# Substitutions in a minibinder against a Pseudomonas MazG-domain protein

The target is a Pseudomonas protein annotated as containing the putative catalytic core domain of the NTP pyrophosphohydrolase MazG. Its binding site is almost entirely helical, combining hydrophobic side chains, polar and charged groups, and a glycine-rich stretch.

Target sequence, possibly one domain of the protein: MAVQQDNALINDLMEQVLFLVSHPTLNAEAPDQQEVDQLFAEVRQNIWHMLSEKLDLAGRELNEHTAKALDAIIYVVTGLGQSIGGAADEEAQLALLNKARGEVWYVVENHIL

The starting design is a 63-residue minibinder that meets this site with two helices and the loop between them.

Starting sequence: SLSPEEKKFEEFLKHSAKVPPEKRKVILLGIERFYEETGDYEKAERARKIREEVEAELERAAA

This is the structural model for those sequences.
Amino acid sequence: MAVQQDNALINDLMEQVLFLVSHPTLNAEAPDQQEVDQLFAEVRQNIWHMLSEKLDLAGRELNEHTAKALDAIIYVVTGLGQSIGGAADEEAQLALLNKARGEVWYVVENHIL
Amino acid sequence: SLSPEEKKFEEFLKHSAKVPPEKRKVILLGIERFYEETGDYEKAERARKIREEVEAELERAAA
């Protein structure tokens, strides 16, 4: 396993996940579903673009299986966003962040690579 | 000059300023820890400094 490549890719993916958690559209008191859908579509394309460059997926099309995997990564974001407000201390916050990172990596390793 | 990767990181940090400081603090903790683990101490230090500023802001608001 290429540990260095995995870590760099994981950091890039976690930036996208944390960007979504921090996005004003998702943090509104009454989020507009149309705006949420547009945000998720944009992030999906950004993640696919990043994976294609980092994993040298040239000539590989975004098929239905891969699209579902990208959606699973986005779903990790909604779970983190729901949980992060309830974490009482730094150790609990880090545990949630690390759990989300592990879930994102699991999807990449098992459903995209 | 800033690489594309450095530009994206700076944009992320700027965008995160729009979130409530309690949430921003946790997001920055995640960035600090993750880049520290992979040896990108420059990005980790940037995140840490901003997180400390957010912590100071939260302390003043609580006083």

All structures and binding outcomes here are computed predictions, with none measured in the laboratory. Each round makes substitutions in the best design so far, called the template, and is judged against it. Residues belong to the binder unless identified as the target's.

## Round 1: V19Y and I31Y

V19, in the loop, touches target S22, while I31, in helix 2, rests against target L18. If the double tyrosine variant is tested, it is predicted to come out behind the template. No reliable binding geometry emerges. The rings may be too bulky for these spaces, although either substitution could be responsible.

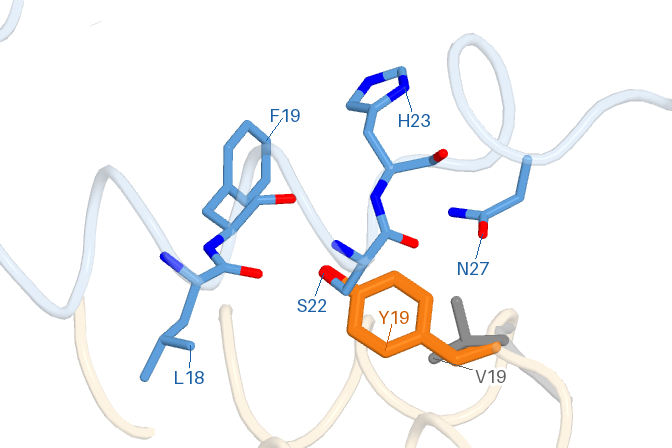
V19Y overlaid on the template's pose near target L18, F19 and S22, with the old side chain gray, the new one orange and target residues blue. Here and below, any dashes link polar atoms that lie close in one sampled model; the discussion ignores those that don't recur across predictions.

## Round 2: K23L and F34Q

In helix 2, K23 hydrogen-bonds to target N27 and touches target I84, while F34 lies against target M14, L97 and R101. With both substitutions, predicted binding goes down. The binder's placement becomes uncertain. Leucine cannot make the side-chain hydrogen bond and glutamine offers less hydrophobic surface, so both are plausible causes.

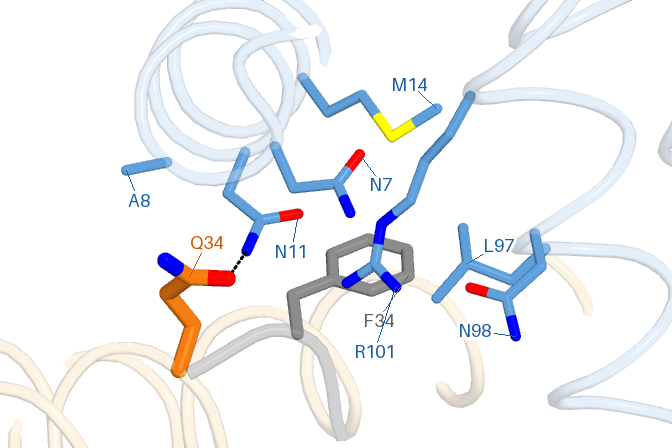
F34Q with target M14, L97 and R101.

## Round 3: F34W

This substitution enlarges the ring that meets target M14, L97 and R101. For modelled binding, F34W is detrimental. There is no dependable complex to inspect, but the result suggests that size and shape matter here beyond aromatic character.

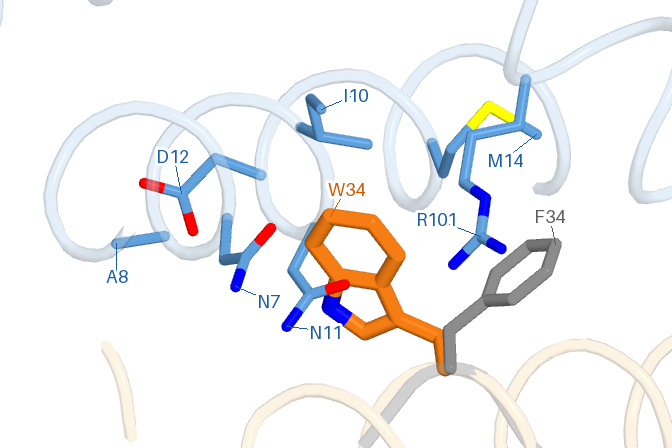
F34W overlaid on the template's pose near target N11, M14 and R101.

## Round 4: F12Q

F12, in helix 1, sits against target L18 and F19. The glutamine variant is expected to trail the template. Its contacts cannot be assigned reliably, but a polar amide is probably a poor partner for these hydrophobic side chains.

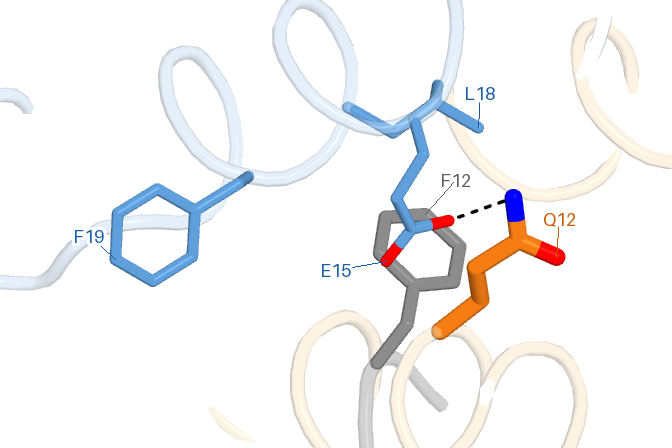
F12Q with target E15, L18 and F19.

## Round 5: H15F

H15, also in helix 1, contacts target F19 and P24. When it becomes phenylalanine, computed binding falls. The binding mode is unresolved, leaving the cause open. Histidine's smaller, more polar ring may better suit this spot beside the target's loop.

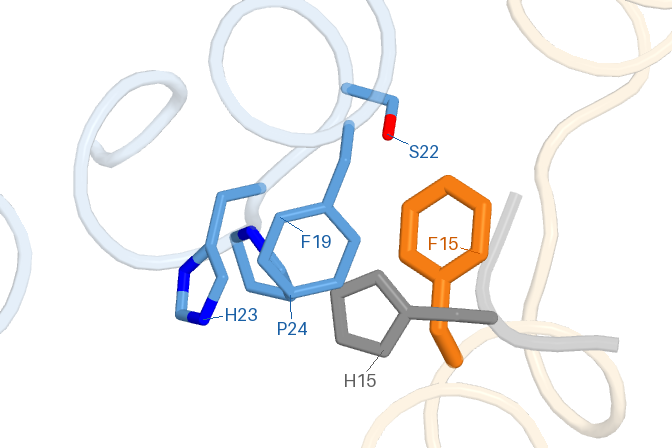
H15F overlaid on the template's pose near target F19, H23 and P24.

## Round 6: F12V

Valine replaces the ring lying against target L18 and F19 with a small, branched hydrophobic group. The predicted effect on binding is unfavorable. Again the binder has no well-defined position. Taken with F12Q, this suggests that position 12 needs both reach and nonpolar surface.

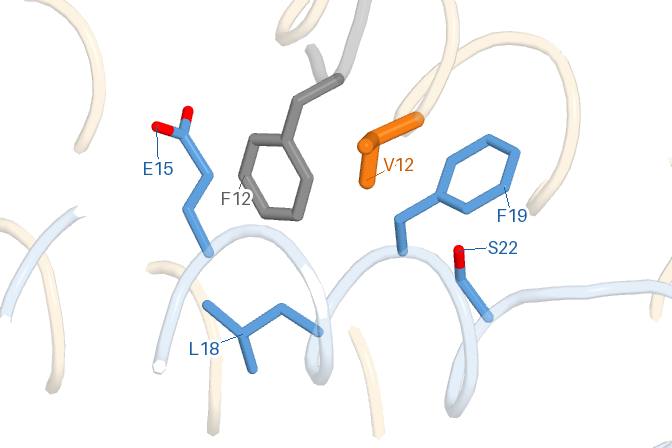
F12V with target L18, F19 and S22.

## Round 7: Y35I

Y35, in helix 2, touches target N11 and hydrogen-bonds to target E15. The isoleucine variant is predicted to bind less well than the template. Its geometry is uncertain, but losing the tyrosine hydroxyl, a good partner for a carboxylate, is a likely cost. The starting design remains the template.

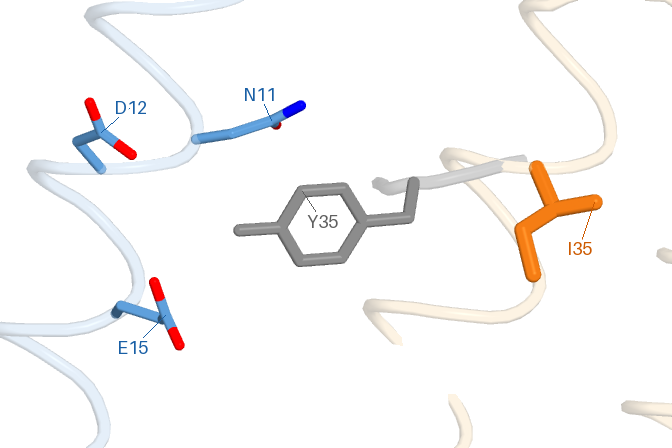
Y35I overlaid on the template's pose near target N11, D12 and E15.

## Round 8: E5S and K18G

In helix 1, E5 places its negative charge near target D12, and K18 leans on target P24. With these substitutions, predicted binding rises sharply, and the variant becomes the template.

S5 hydrogen-bonds to target E15, whereas G18 makes no persistent target contact. The binder also shifts: K8 and F9 reach target F19, and F12 exchanges target L18 for target S22. H15 leaves target F19, and V26 leaves target I84. Replacing charge repulsion with a hydrogen bond plausibly helps, but removing the lysine side chain may also permit the shift, so neither substitution can take sole credit.

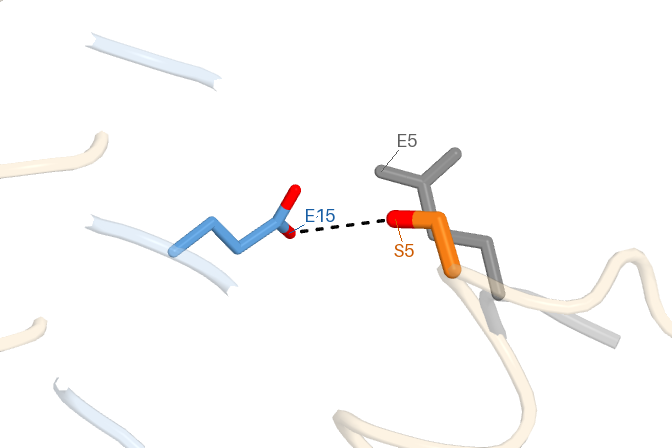
E5S with target E15, the previous binder overlaid on the new pose.

## Round 9: K8V and Y35R

K8 and Y35 now both touch target F19, and Y35 also lies against target E15 and hydrogen-bonds to it. For predicted binding, the pair of substitutions is strongly detrimental. No trustworthy arrangement is found. Valine may be too short to reach target F19, or arginine may replace the tyrosine ring poorly despite the nearby negative charge.

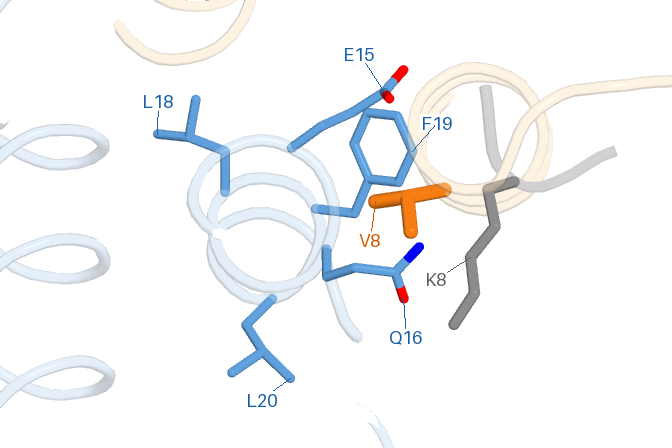
K8V overlaid on the template's pose near target E15, Q16 and F19.

## Round 10: I31H

In the current template, I31 contacts target L18 and F19. If I31H is tested, it is expected to come out ahead, and it is carried forward.

H31 retains only the contact with target L18. Elsewhere, E11 reaches target F19, F12 reaches target V21 and I27 reaches target S22, while F9 and Y35 leave target F19. The benefit may come from this wider repacking. A compact ring might fit where tyrosine would not, though I31Y was tried only alongside V19Y and before the binder shifted.

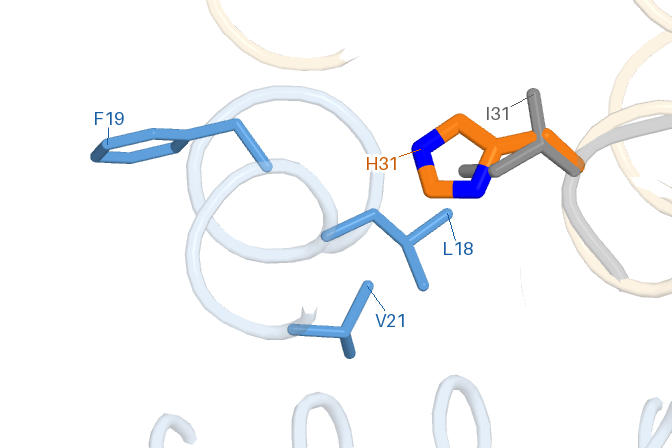
I31H with target L18, F19 and V21.

## Round 11: K8L and R33N

K8 lies along target Q16 and F19. R33, in helix 2, touches target E90 and Q93 and hydrogen-bonds to the latter. When both are replaced, modelled binding drops steeply. The complex is poorly defined. Each substitution shortens a side chain and removes a positive charge near acidic target surface, so either could explain the loss.

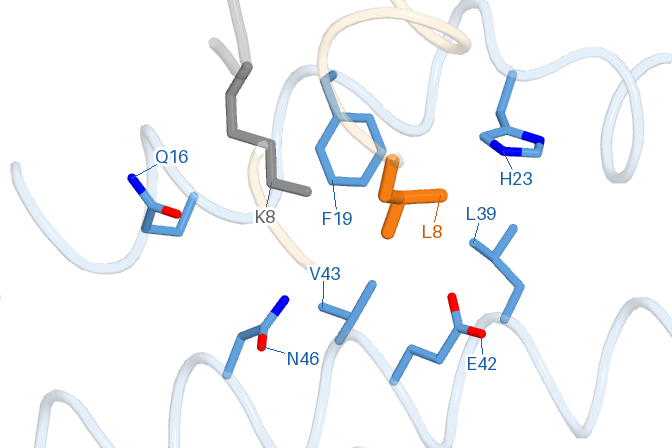
K8L overlaid on the template's pose near target Q16, F19 and H23.

## Round 12: L29F

L29, in helix 2, rests on target G85. Phenylalanine here is predicted to be highly unfavorable for binding. F29 keeps that contact, but E11 loses target F19 and F12 loses target V21. Because glycine allows close approach to the target backbone, a larger ring may prop the binder away and disturb helix 1.

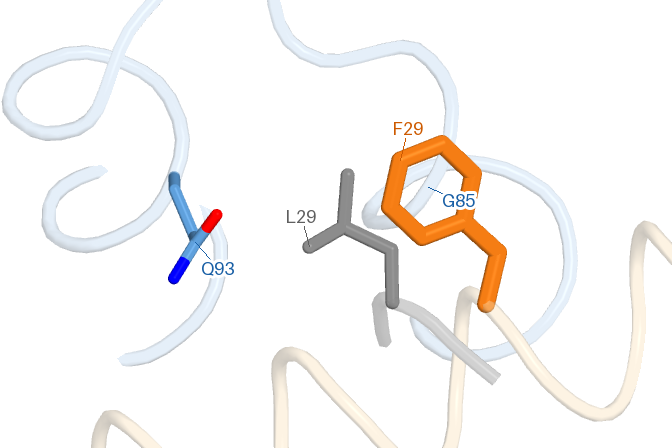
L29F with target G85 and Q93.

## Round 13: E11F

E11, in helix 1, touches target F19. The phenylalanine variant is expected to fall far behind the template. Although two aromatic rings could in principle stack, no reliable complex results. Glutamate's flexibility or charge may matter, but its contact alone does not explain the loss.

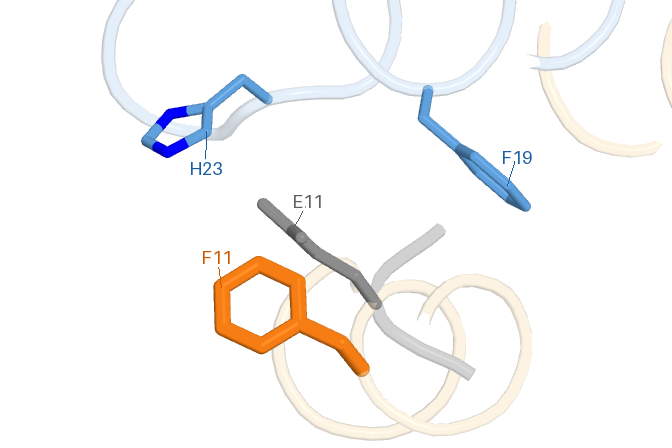
E11F with target F19 and H23.

## Round 14: P4I and I27M

P4, early in helix 1, only grazes target Q16, while I27, in helix 2, sits against target V21 and S22. With both substitutions, computed binding goes down markedly.

I4 has no lasting target contact, and M27 touches target S22 and N27 but not target V21. F9 and H31 gain target F19 as E11 loses it. F12 loses both target V21 and its backbone hydrogen bond to target S22. The longer methionine may unsettle this patch, although a contribution from P4I cannot be excluded.

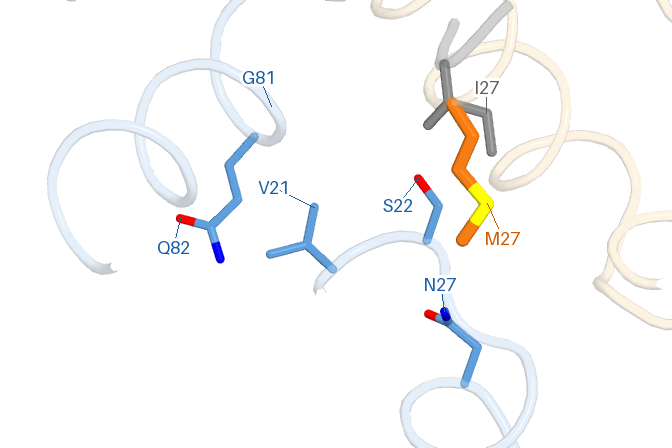
I27M with target V21, S22 and N27.

## Round 15: I27R

Here the isoleucine against target V21 and S22 is changed alone. For predicted binding, I27R is severely detrimental.

R27 keeps both contacts and hydrogen-bonds to target N27 and the backbone of target V21. V19 gains target P24 and N27, and K23 bonds to the backbone of target N27. However, E11 and F12 lose the same interactions as in round 14. A long side chain at position 27 seems to disturb helix 1 at a cost that new hydrogen bonds do not repay.

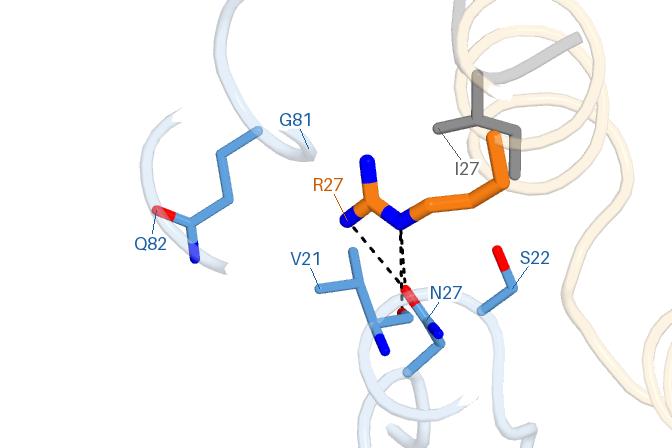
I27R with target V21, S22 and N27.

## Round 16: V26W

V26, in helix 2, lies against target G85. The tryptophan variant is predicted to rank far below the template.

W26 meets target Q82 instead, and L29 moves from target G85 to target I84. F9 and H31 gain target F19, while E11 loses it and F12 loses target V21. As with L29F, extra bulk against the glycine-rich stretch probably changes how the whole binder sits.

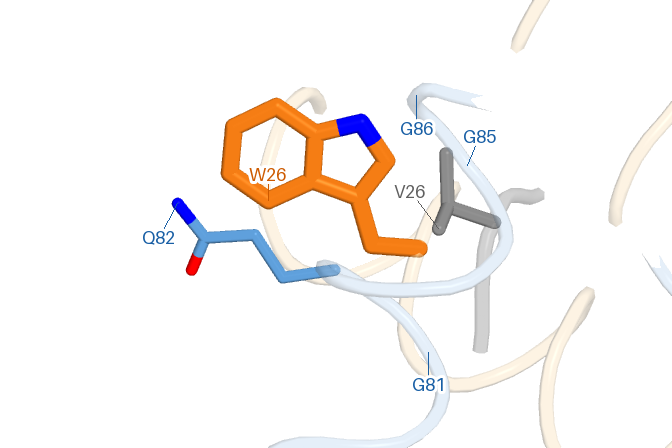
V26W with target G81, Q82, G85 and G86.

## Round 17: E11H

Histidine places a polar ring where E11 touches target F19. With this substitution, predicted binding falls sharply. The binder cannot be placed with confidence. Since E11F behaves similarly, the position may prefer a flexible or negatively charged side chain to a ring of either polarity.

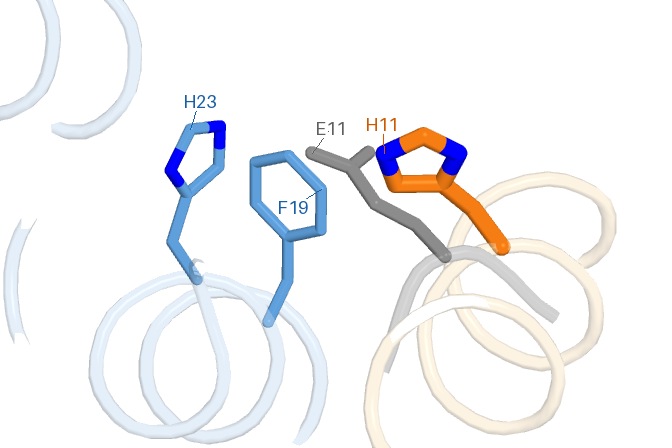
E11H with target F19 and H23.

## Round 18: K8R

Arginine preserves the positive charge of K8, which runs along target Q16 and F19. For modelled binding, K8R is beneficial, and it is kept.

R8 retains both contacts and adds a salt bridge with target E15. Its longer reach and broad guanidinium group probably allow it to pair with the carboxylate while still covering the aromatic ring. Neither valine nor leucine, tried here in double substitutions, could do both.

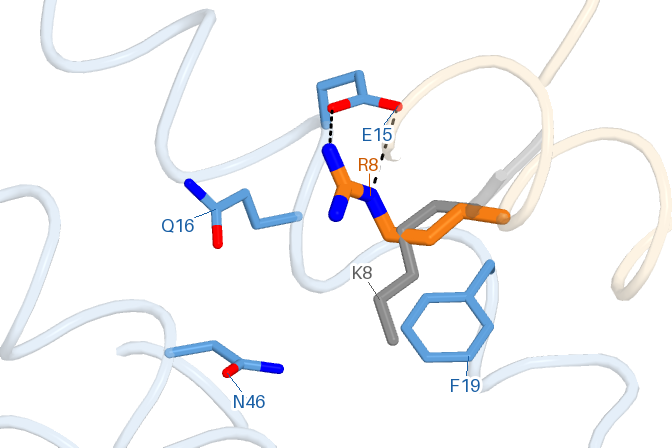
K8R with target E15, Q16 and F19.

## Final design

The best design overall carries E5S, K8R, K18G and I31H, and is predicted to bind far better than the starting design, with a confidently modelled interface.

Final sequence: SLSPSEKRFEEFLKHSAGVPPEKRKVILLGHERFYEETGDYEKAERARKIREEVEAELERAAA

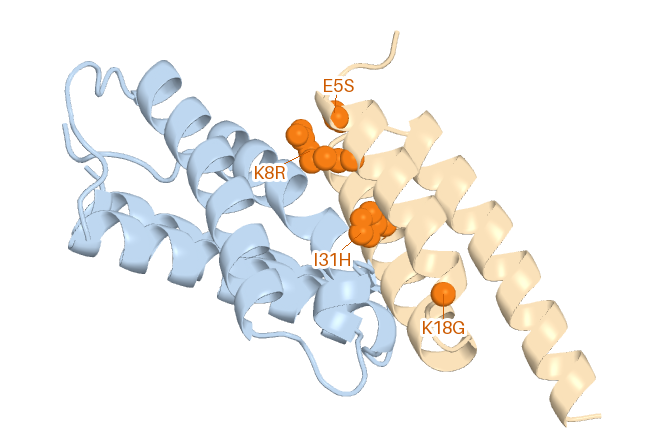
The final complex, with the target pale blue, the binder pale orange and side chains that differ from the start as orange spheres.

## What this target wants from a binder

The predictions favor close packing around target L18, F19, V21 and S22. F12 supplies a large hydrophobic ring there, along with a backbone hydrogen bond to target S22. It is supported by a compact, branched I27, histidines at positions 15 and 31, and a flexible E11 beside target F19.

Around this patch, the predictions favor partners for the target's acidic groups. Target E15 takes a hydrogen bond from S5, a salt bridge from R8 and packing from Y35. R33 forms a salt bridge with target E90 and a hydrogen bond with target Q93. F34, now against target N11, M14, E15 and L18, and K23, bonded to target N27, extend the interface. The evidence for positions 5, 18, 23 and 33 comes only from paired substitutions.

The predictions argue against bulky rings at positions 26 and 29, where aliphatic side chains meet the target's glycines, and against rings at position 11 or long side chains at position 27. They also disfavor shrinking F12, enlarging F34 and, more tentatively, placing a negative charge at position 5. Added contacts elsewhere appear to be a poor trade when they pull E11 and F12 away from target F19 and V21.